Researcher: The target is an Ig domain-containing protein from the Rhizobium/Agrobacterium group.

Target sequence: MTPFAVTYGGNRFAWSTRESVLVMPDVAGGSGRYVYALATATPLPAGLSFNSATGVFSGHVQVAGDFQFSILVWDSATGAMTTAVARIVVVK

Starting minibinder: MDKDKDKFTKKNAKELIKRLKMILIFLRIRIKKSKSKGFSANEFNELASVATFIALLAKFLKKNPELRKQFKKPFKELIKELKELIKEVKK

The predicted pose of the binder on its target:
Amino acid sequence: MTPFAVTYGGNRFAWSTRESVLVMPDVAGGSGRYVYALATATPLPAGLSFNSATGVFSGHVQVAGDFQFSILVWDSATGAMTTAVARIVVVK
Amino acid sequence: MDKDKDKFTKKNAKELIKRLKMILIFLRIRIKKSKSKGFSANEFNELASVATFIALLAKFLKKNPELRKQFKKPFKELIKELKELIKEVKK
Repeated sequence: MTPFAVTYGGNRFAWSTRESVLVMPDVAGGSGRYVYALATATPLPAGLSFNSATGVFSGHVQVAGDFQFSILVWDSATGAMTTAVARIVVVK
Repeated sequence: MDKDKDKFTKKNAKELIKRLKMILIFLRIRIKKSKSKGFSANEFNELASVATFIALLAKFLKKNPELRKQFKKPFKELIKELKELIKEVKK
């Protein structure tokens, strides 16, 4: 079985404050049954949501910034877990 | 030995419990910050995710009686912390 790996590296480099953000995980090597949890104390900027069933960040972020979040990911079938980092850059 | 295919071990169980406790602390901080402005769907989703992680941990501990015995107290504390946070959300 291949190693369980999760990245957020396959998303757009930067987002405009005029558009909705959609940032998704890319998952390899697992069972396909994952659970996600935010592992950071930093609040999500206004307008940004995180879906813990899919690992997806989405929403309309009207404030420019370079946001980074840590995510704990667990493969519920095997018990394997890893941490991923999502970087979301919003510019005017 | 394939580290990425690790069976649930004593070290993995200890680390998972530690991480879940930290996530609950982070979630409590965010909930306190949001409570004066209304509660968002994000916090409910995060709470459900943590509950799912805890349920899965319980399944793995049930399969490993030695680990279950060793982690009984930390696991009960984790459940207590989750229940307290659920009560805060419902106020």

Modeller: Every structure and binding outcome here is computed, not measured.

Researcher: What does p.Phe53Tyr do in the binder's second helix?

Modeller: The calculation disfavors it. Phe53 rests on the target's Val35, Tyr36, Ala37, Leu72 and Trp74, whereas the mutant cannot be placed reliably. The added hydroxyl may be costly to bury in this hydrophobic patch.

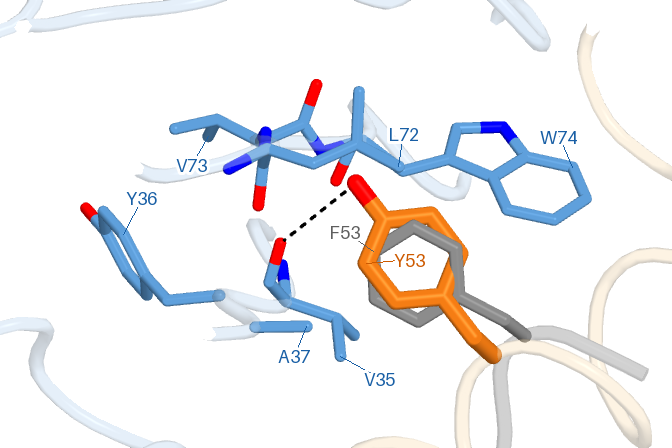
p.Phe53Tyr near target Val35, Leu72 and Trp74, with the old side chain gray, the new orange and target residues blue. Dashes in these pictures mark polar contacts in a single prediction; the text counts only contacts that most of the models share.

Researcher: And p.Ile23Lys with p.Thr52Val?

Modeller: This pair is disfavored, and its placement is uncertain. In the template, Ile23 contacts target Ala39 and Leu72, and Thr52 meets target Val35. A charge against those nonpolar neighbors is a plausible cause, though the edits aren't separated.

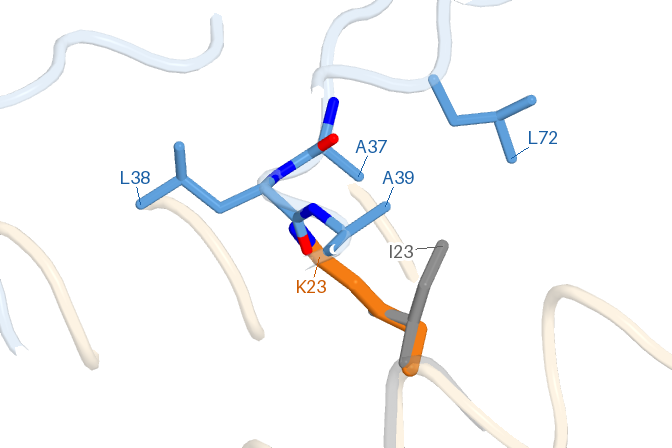
p.Ile23Lys overlaid on the template's pose, near target Ala39 and Leu72.

Researcher: How about p.Glu15Met and p.Phe53Trp?

Modeller: Also disfavored, with no dependable binding mode. Binder Glu15 normally lies against target Met81. Methionine could suit that neighbor, but tryptophan may be too large for Phe53's site.

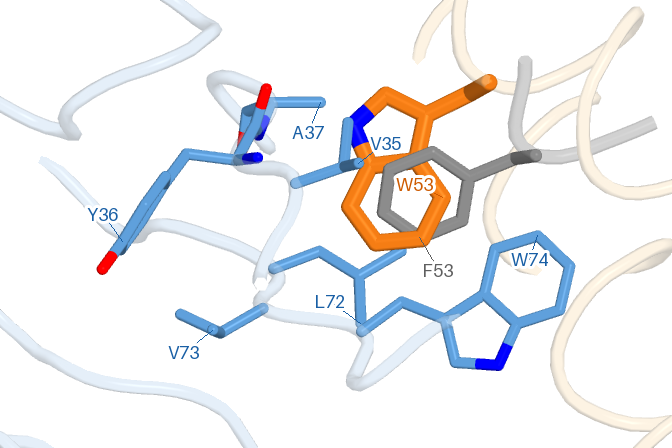
p.Phe53Trp among target Val35, Tyr36, Ala37, Leu72 and Trp74.

Researcher: What about p.Asn12Leu and p.Ile23Met, both in the first helix?

Modeller: The calculation prefers the template. Its Asn12 only grazes target Met81, while Ile23 sits on target Ala39 and Leu72. Both replacements are hydrophobic, yet the mutant's position is unresolved, so nonpolar character alone seems insufficient.

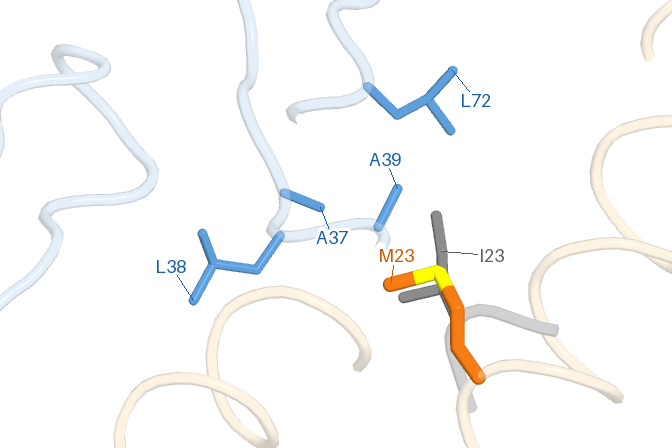
p.Ile23Met beside target Ala39 and Leu72.

Researcher: And p.Asn42Ile with p.Leu57His?

Modeller: They are disfavored, leaving no trustworthy complex. Binder Asn42 brushes the target around Ser49 and Phe50, and binder Leu57 brushes Trp74. Such faint contacts don't explain the loss.

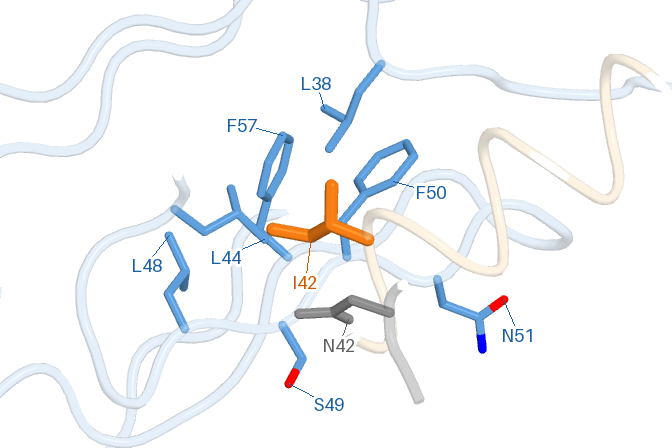
p.Asn42Ile overlaid on the template's pose, near target Leu44, Ser49 and Phe50.

Researcher: How do p.Asn12Gln and p.Ser49Ala fare?

Modeller: The calculation favors them, so this becomes the template. Binder Gln12 lies against target Gly79 and hydrogen-bonds to its backbone, probably thanks to its extra reach. Binder Ala49 gives up serine's bond to the target's Tyr36 backbone and keeps only light contact. The new bond may outweigh the old, but neither edit appears alone.

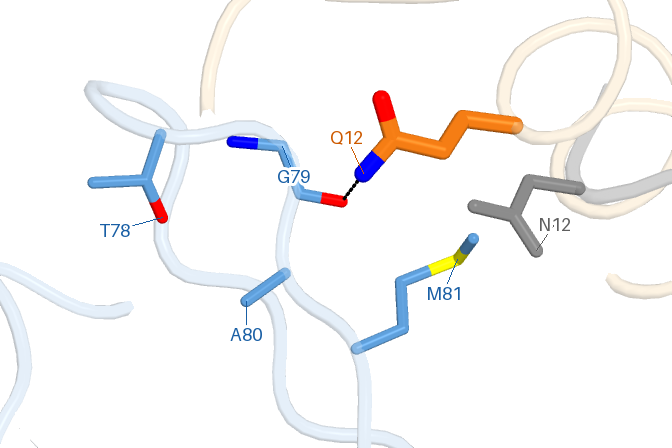
p.Asn12Gln beside target Gly79 and Met81.

Researcher: What about p.Asp6Glu, in the binder's opening loop?

Modeller: The calculation is indifferent, and the template stays. Asp6 touches target Thr78, while Glu6 finds no lasting partner, suggesting that contact matters little.

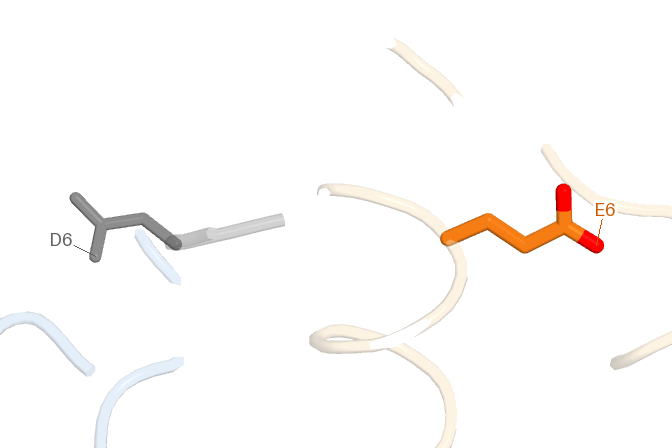
p.Asp6Glu with the template overlaid on the mutant's pose and no target residue close enough to draw.

Researcher: And p.Glu46Phe plus p.Leu57Trp?

Modeller: Strongly disfavored. Binder Glu46 leans on target Leu38, and Leu57 sits at the edge of target Trp74. With both aromatics, no clear pose emerges; their bulk might crowd the interface or disturb the binder's fold.

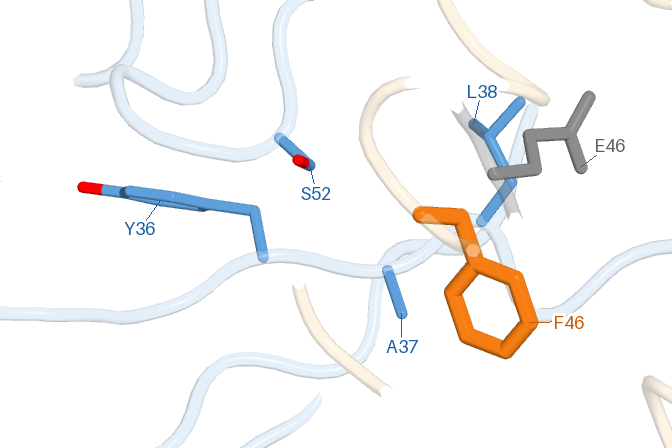
p.Glu46Phe overlaid on the template's pose, near target Ala37 and Leu38.

Researcher: What happens with p.Leu16Lys and p.Leu57Lys?

Modeller: The calculation disfavors this mutant heavily and cannot settle its position. Binder Leu16 covers target Trp74 and Met81, with Leu57 nearby. Two lysines would bring charge to a surface that probably needs nonpolar cover.

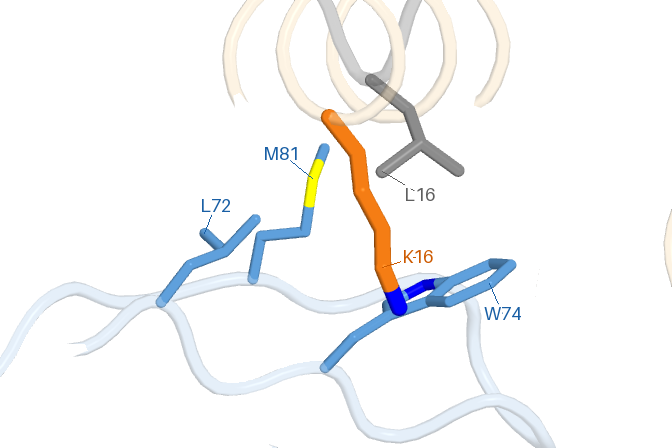
p.Leu16Lys overlaid on the template's pose, near target Leu72, Trp74 and Met81.

Researcher: Consider p.Ile23Leu, p.Phe26Tyr, p.Arg30Lys and p.Leu57Glu together.

Modeller: They are disfavored by a wide margin, without a credible pose. The template's Ile23, Phe26 and Arg30 hold the target's loop from Ala39 to Pro43, with Arg30 bonding to the Thr40 backbone. Even conservative swaps might upset that fit, but the new charge at binder position 57 could equally be responsible.

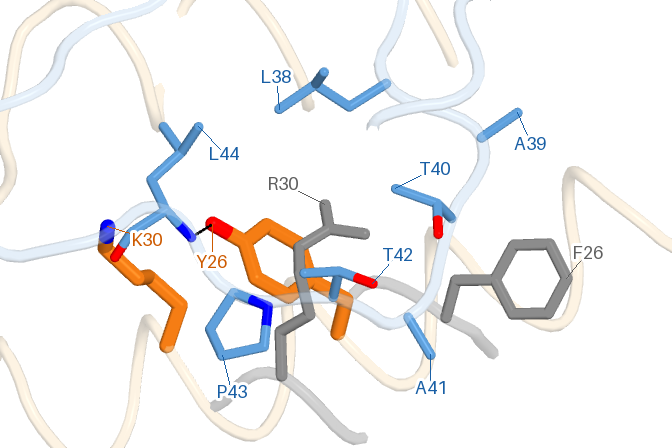
p.Phe26Tyr and p.Arg30Lys along the target's Ala39 to Pro43 loop.

Researcher: And p.Leu16Ala with p.Arg30Glu?

Modeller: The calculation disfavors them. Binder Ala16 still touches target Trp74 and Met81, presumably covering less. Glu30 retains target Pro43 but loses arginine's contacts with Ala41 and Thr42 and its bond to Thr40; a carboxylate cannot donate to a backbone carbonyl. Binder Glu46 gains contact with target Ala37 and a bond to the Leu38 backbone, apparently without compensating.

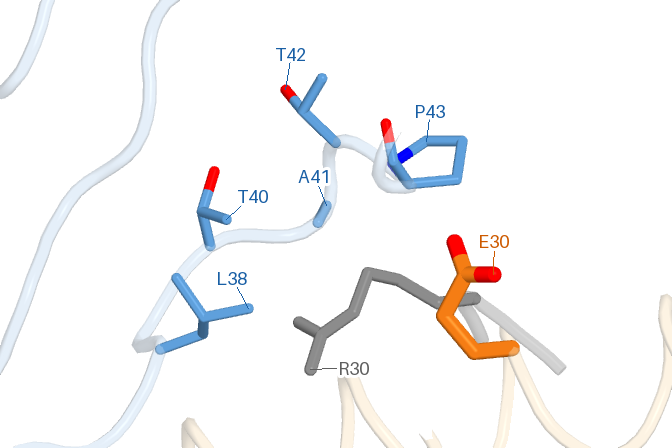
p.Arg30Glu near target Thr40, Ala41, Thr42 and Pro43.

Researcher: What of p.Asp6Glu, p.Ile23Gln, p.Leu56Tyr and p.Leu57Gln?

Modeller: That combination is strongly disfavored, and its docking is unclear. Since p.Asp6Glu alone is neutral, suspicion falls on the others. Binder positions 23 and 57 turn polar, while tyrosine adds bulk where Leu56 meets target Trp74 and Ser76.

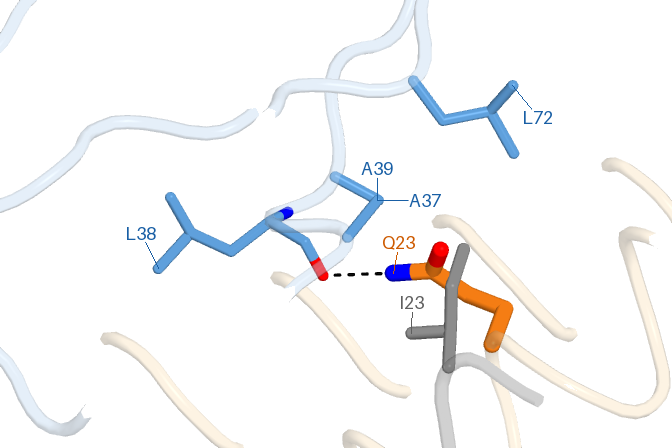
p.Ile23Gln beside target Ala39 and Leu72.

Researcher: How does p.Phe53Tyr behave alongside p.Leu56Arg?

Modeller: The pair is disfavored, with no reliable placement. Both original residues contact target Trp74, and both replacements add polarity there. The tyrosine is already disfavored alone, so arginine's share is unknown.

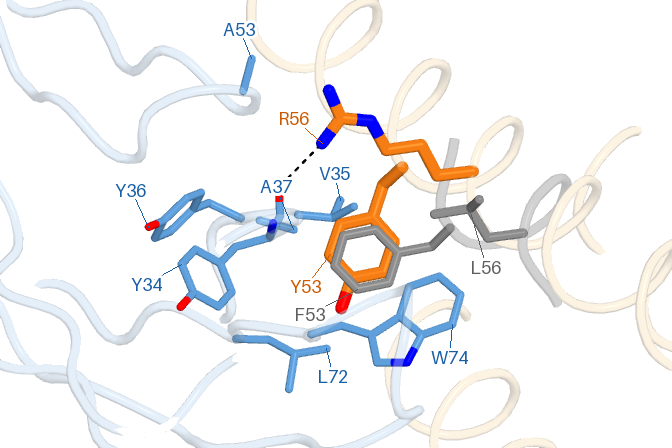
p.Phe53Tyr and p.Leu56Arg near target Val35, Leu72 and Trp74.

Researcher: And p.Glu15Asp with p.Phe53Ala?

Modeller: Disfavored by the calculation, which finds no convincing arrangement. Aspartate has less reach toward target Met81, and alanine would leave Phe53's patch largely bare. Taken with tyrosine and tryptophan, this suggests that site needs a nonpolar side chain of phenylalanine's size.

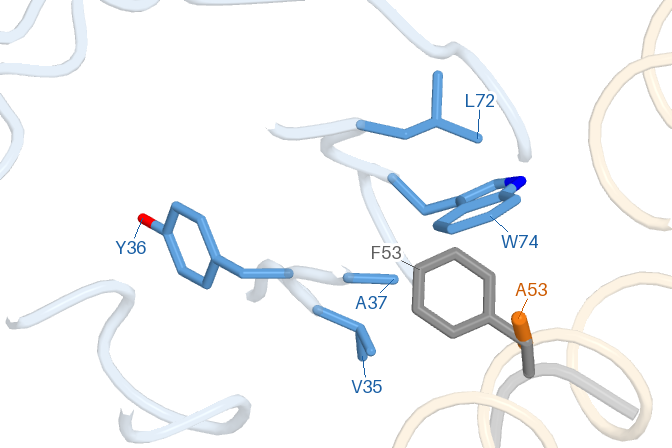
p.Phe53Ala facing target Val35, Tyr36, Ala37, Leu72 and Trp74.

Researcher: What about p.Arg30Gln and p.Leu56Phe?

Modeller: This mutant is disfavored and its pose uncertain. Glutamine may be too short to copy Arg30's hold on the target's loop, and phenylalanine may fit less well than leucine against target Trp74 and Ser76.

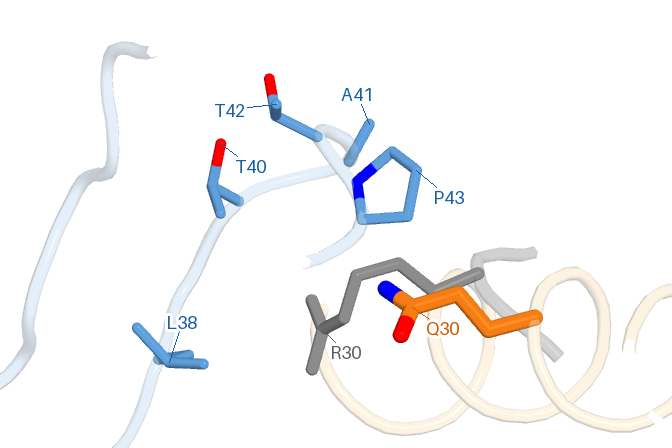
p.Arg30Gln near target Thr40, Ala41, Thr42 and Pro43.

Researcher: What does p.Phe60His do, further along the second helix?

Modeller: It is favored and joins the template. Phe60 rests on target Trp74 and Ser76. His60 keeps the Trp74 contact and hydrogen-bonds to the Ser76 backbone. A ring that can also form polar bonds seems to suit this border of the hydrophobic patch.

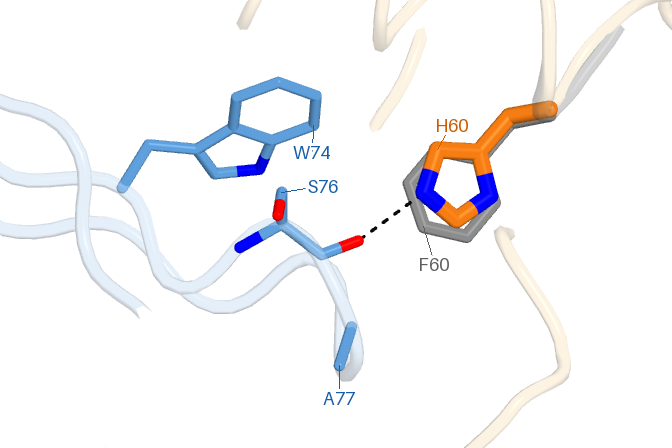
p.Phe60His beside target Trp74, Ser76 and Ala77.

Researcher: And p.Phe8Ile with p.Asn45Asp?

Modeller: The calculation favors the pair, and both carry forward. Binder Ile8 keeps target Gly79 but loses Trp74, while Asp45 approaches target Ser52, where asparagine had no stable contact. Elsewhere, binder Arg30 gains target Leu38, Phe39 meets target Pro43, and Ser40 forms a backbone bond with target Leu44. Binder Asn42 loses its hold on target Leu44 and Leu48, and Glu46 leaves target Leu38. The benefit may lie in this broader resettling.

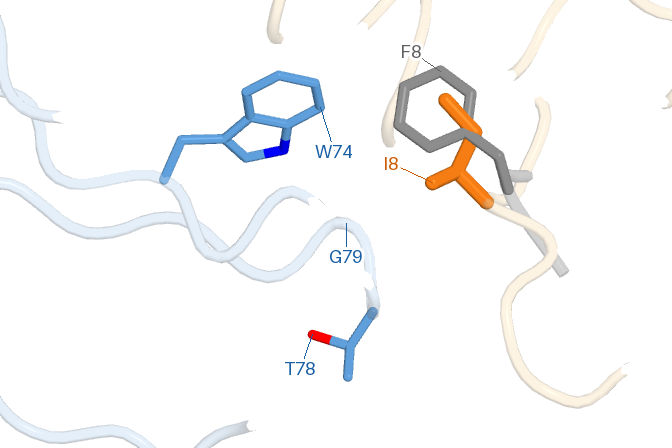
p.Phe8Ile near target Trp74, Thr78 and Gly79.

Researcher: How about p.Asp6Gln, p.Leu27Tyr, p.Phe39Arg and p.Asn42Gln?

Modeller: These are favored, giving a new template. Binder Gln42 settles against target Ser49 and Phe50 and bonds to the Phe50 backbone, where asparagine only skimmed. Gln6 stays marginal, position 27 still has no consistent target contact, and Arg39 gives up target Pro43. Binder Ser40 loses its backbone bond, while Arg19 and Glu46 regain target Leu72 and Leu38, respectively. Gln42 is a plausible contributor, but its effect isn't isolated.

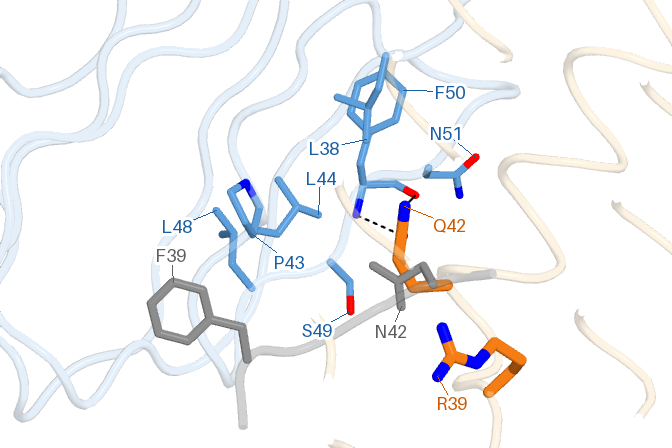
p.Asn42Gln and p.Phe39Arg near target Pro43, Leu44, Ser49 and Phe50.

Researcher: Which design is best overall?

Modeller: That last template, which is strongly favored over the start and has a confidently predicted interface.

Final sequence: MDKDKQKITKKQAKELIKRLKMILIFYRIRIKKSKSKGRSAQEFDELAAVATFIALLAKHLKKNPELRKQFKKPFKELIKELKELIKEVKK

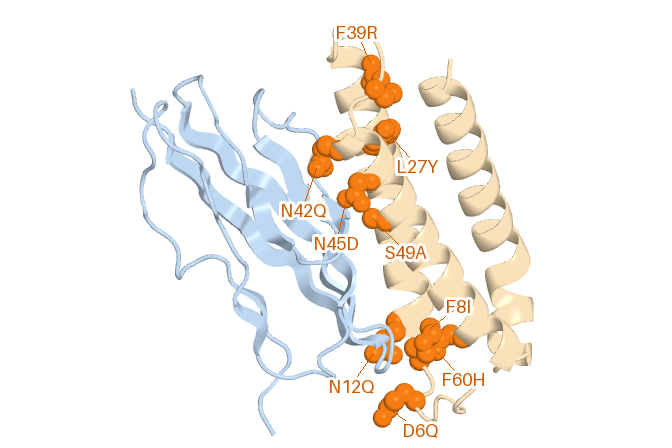
The final complex, with the target pale blue, the binder pale orange and side chains differing from the start as orange spheres.

Researcher: What does this target want from a binder?

Modeller: The predictions favor a closely fitted nonpolar center. Binder Phe53 covers the target's Val35, Leu72 and Trp74, supported by Leu16 and Leu56 at Trp74, and by Ile23 and Phe26 toward Ala39. Long arginines flank it, with Arg19 bonding to target Thr83 and Arg30 to the Thr40 backbone.

Around the rim, they favor polar side chains that reach the target's backbone: binder Gln12 to Gly79, His60 to Ser76, Gln42 to Phe50 and, in the final model, Asp45 to Ser52. Of these, only His60 is favored as a lone edit.

The predictions argue against adding charge, hydroxyls or bulk to the center, shrinking its side chains, or replacing binder Arg30 or Leu57. Most of those warnings come from combined edits, so the firmest is against tyrosine at binder position 53.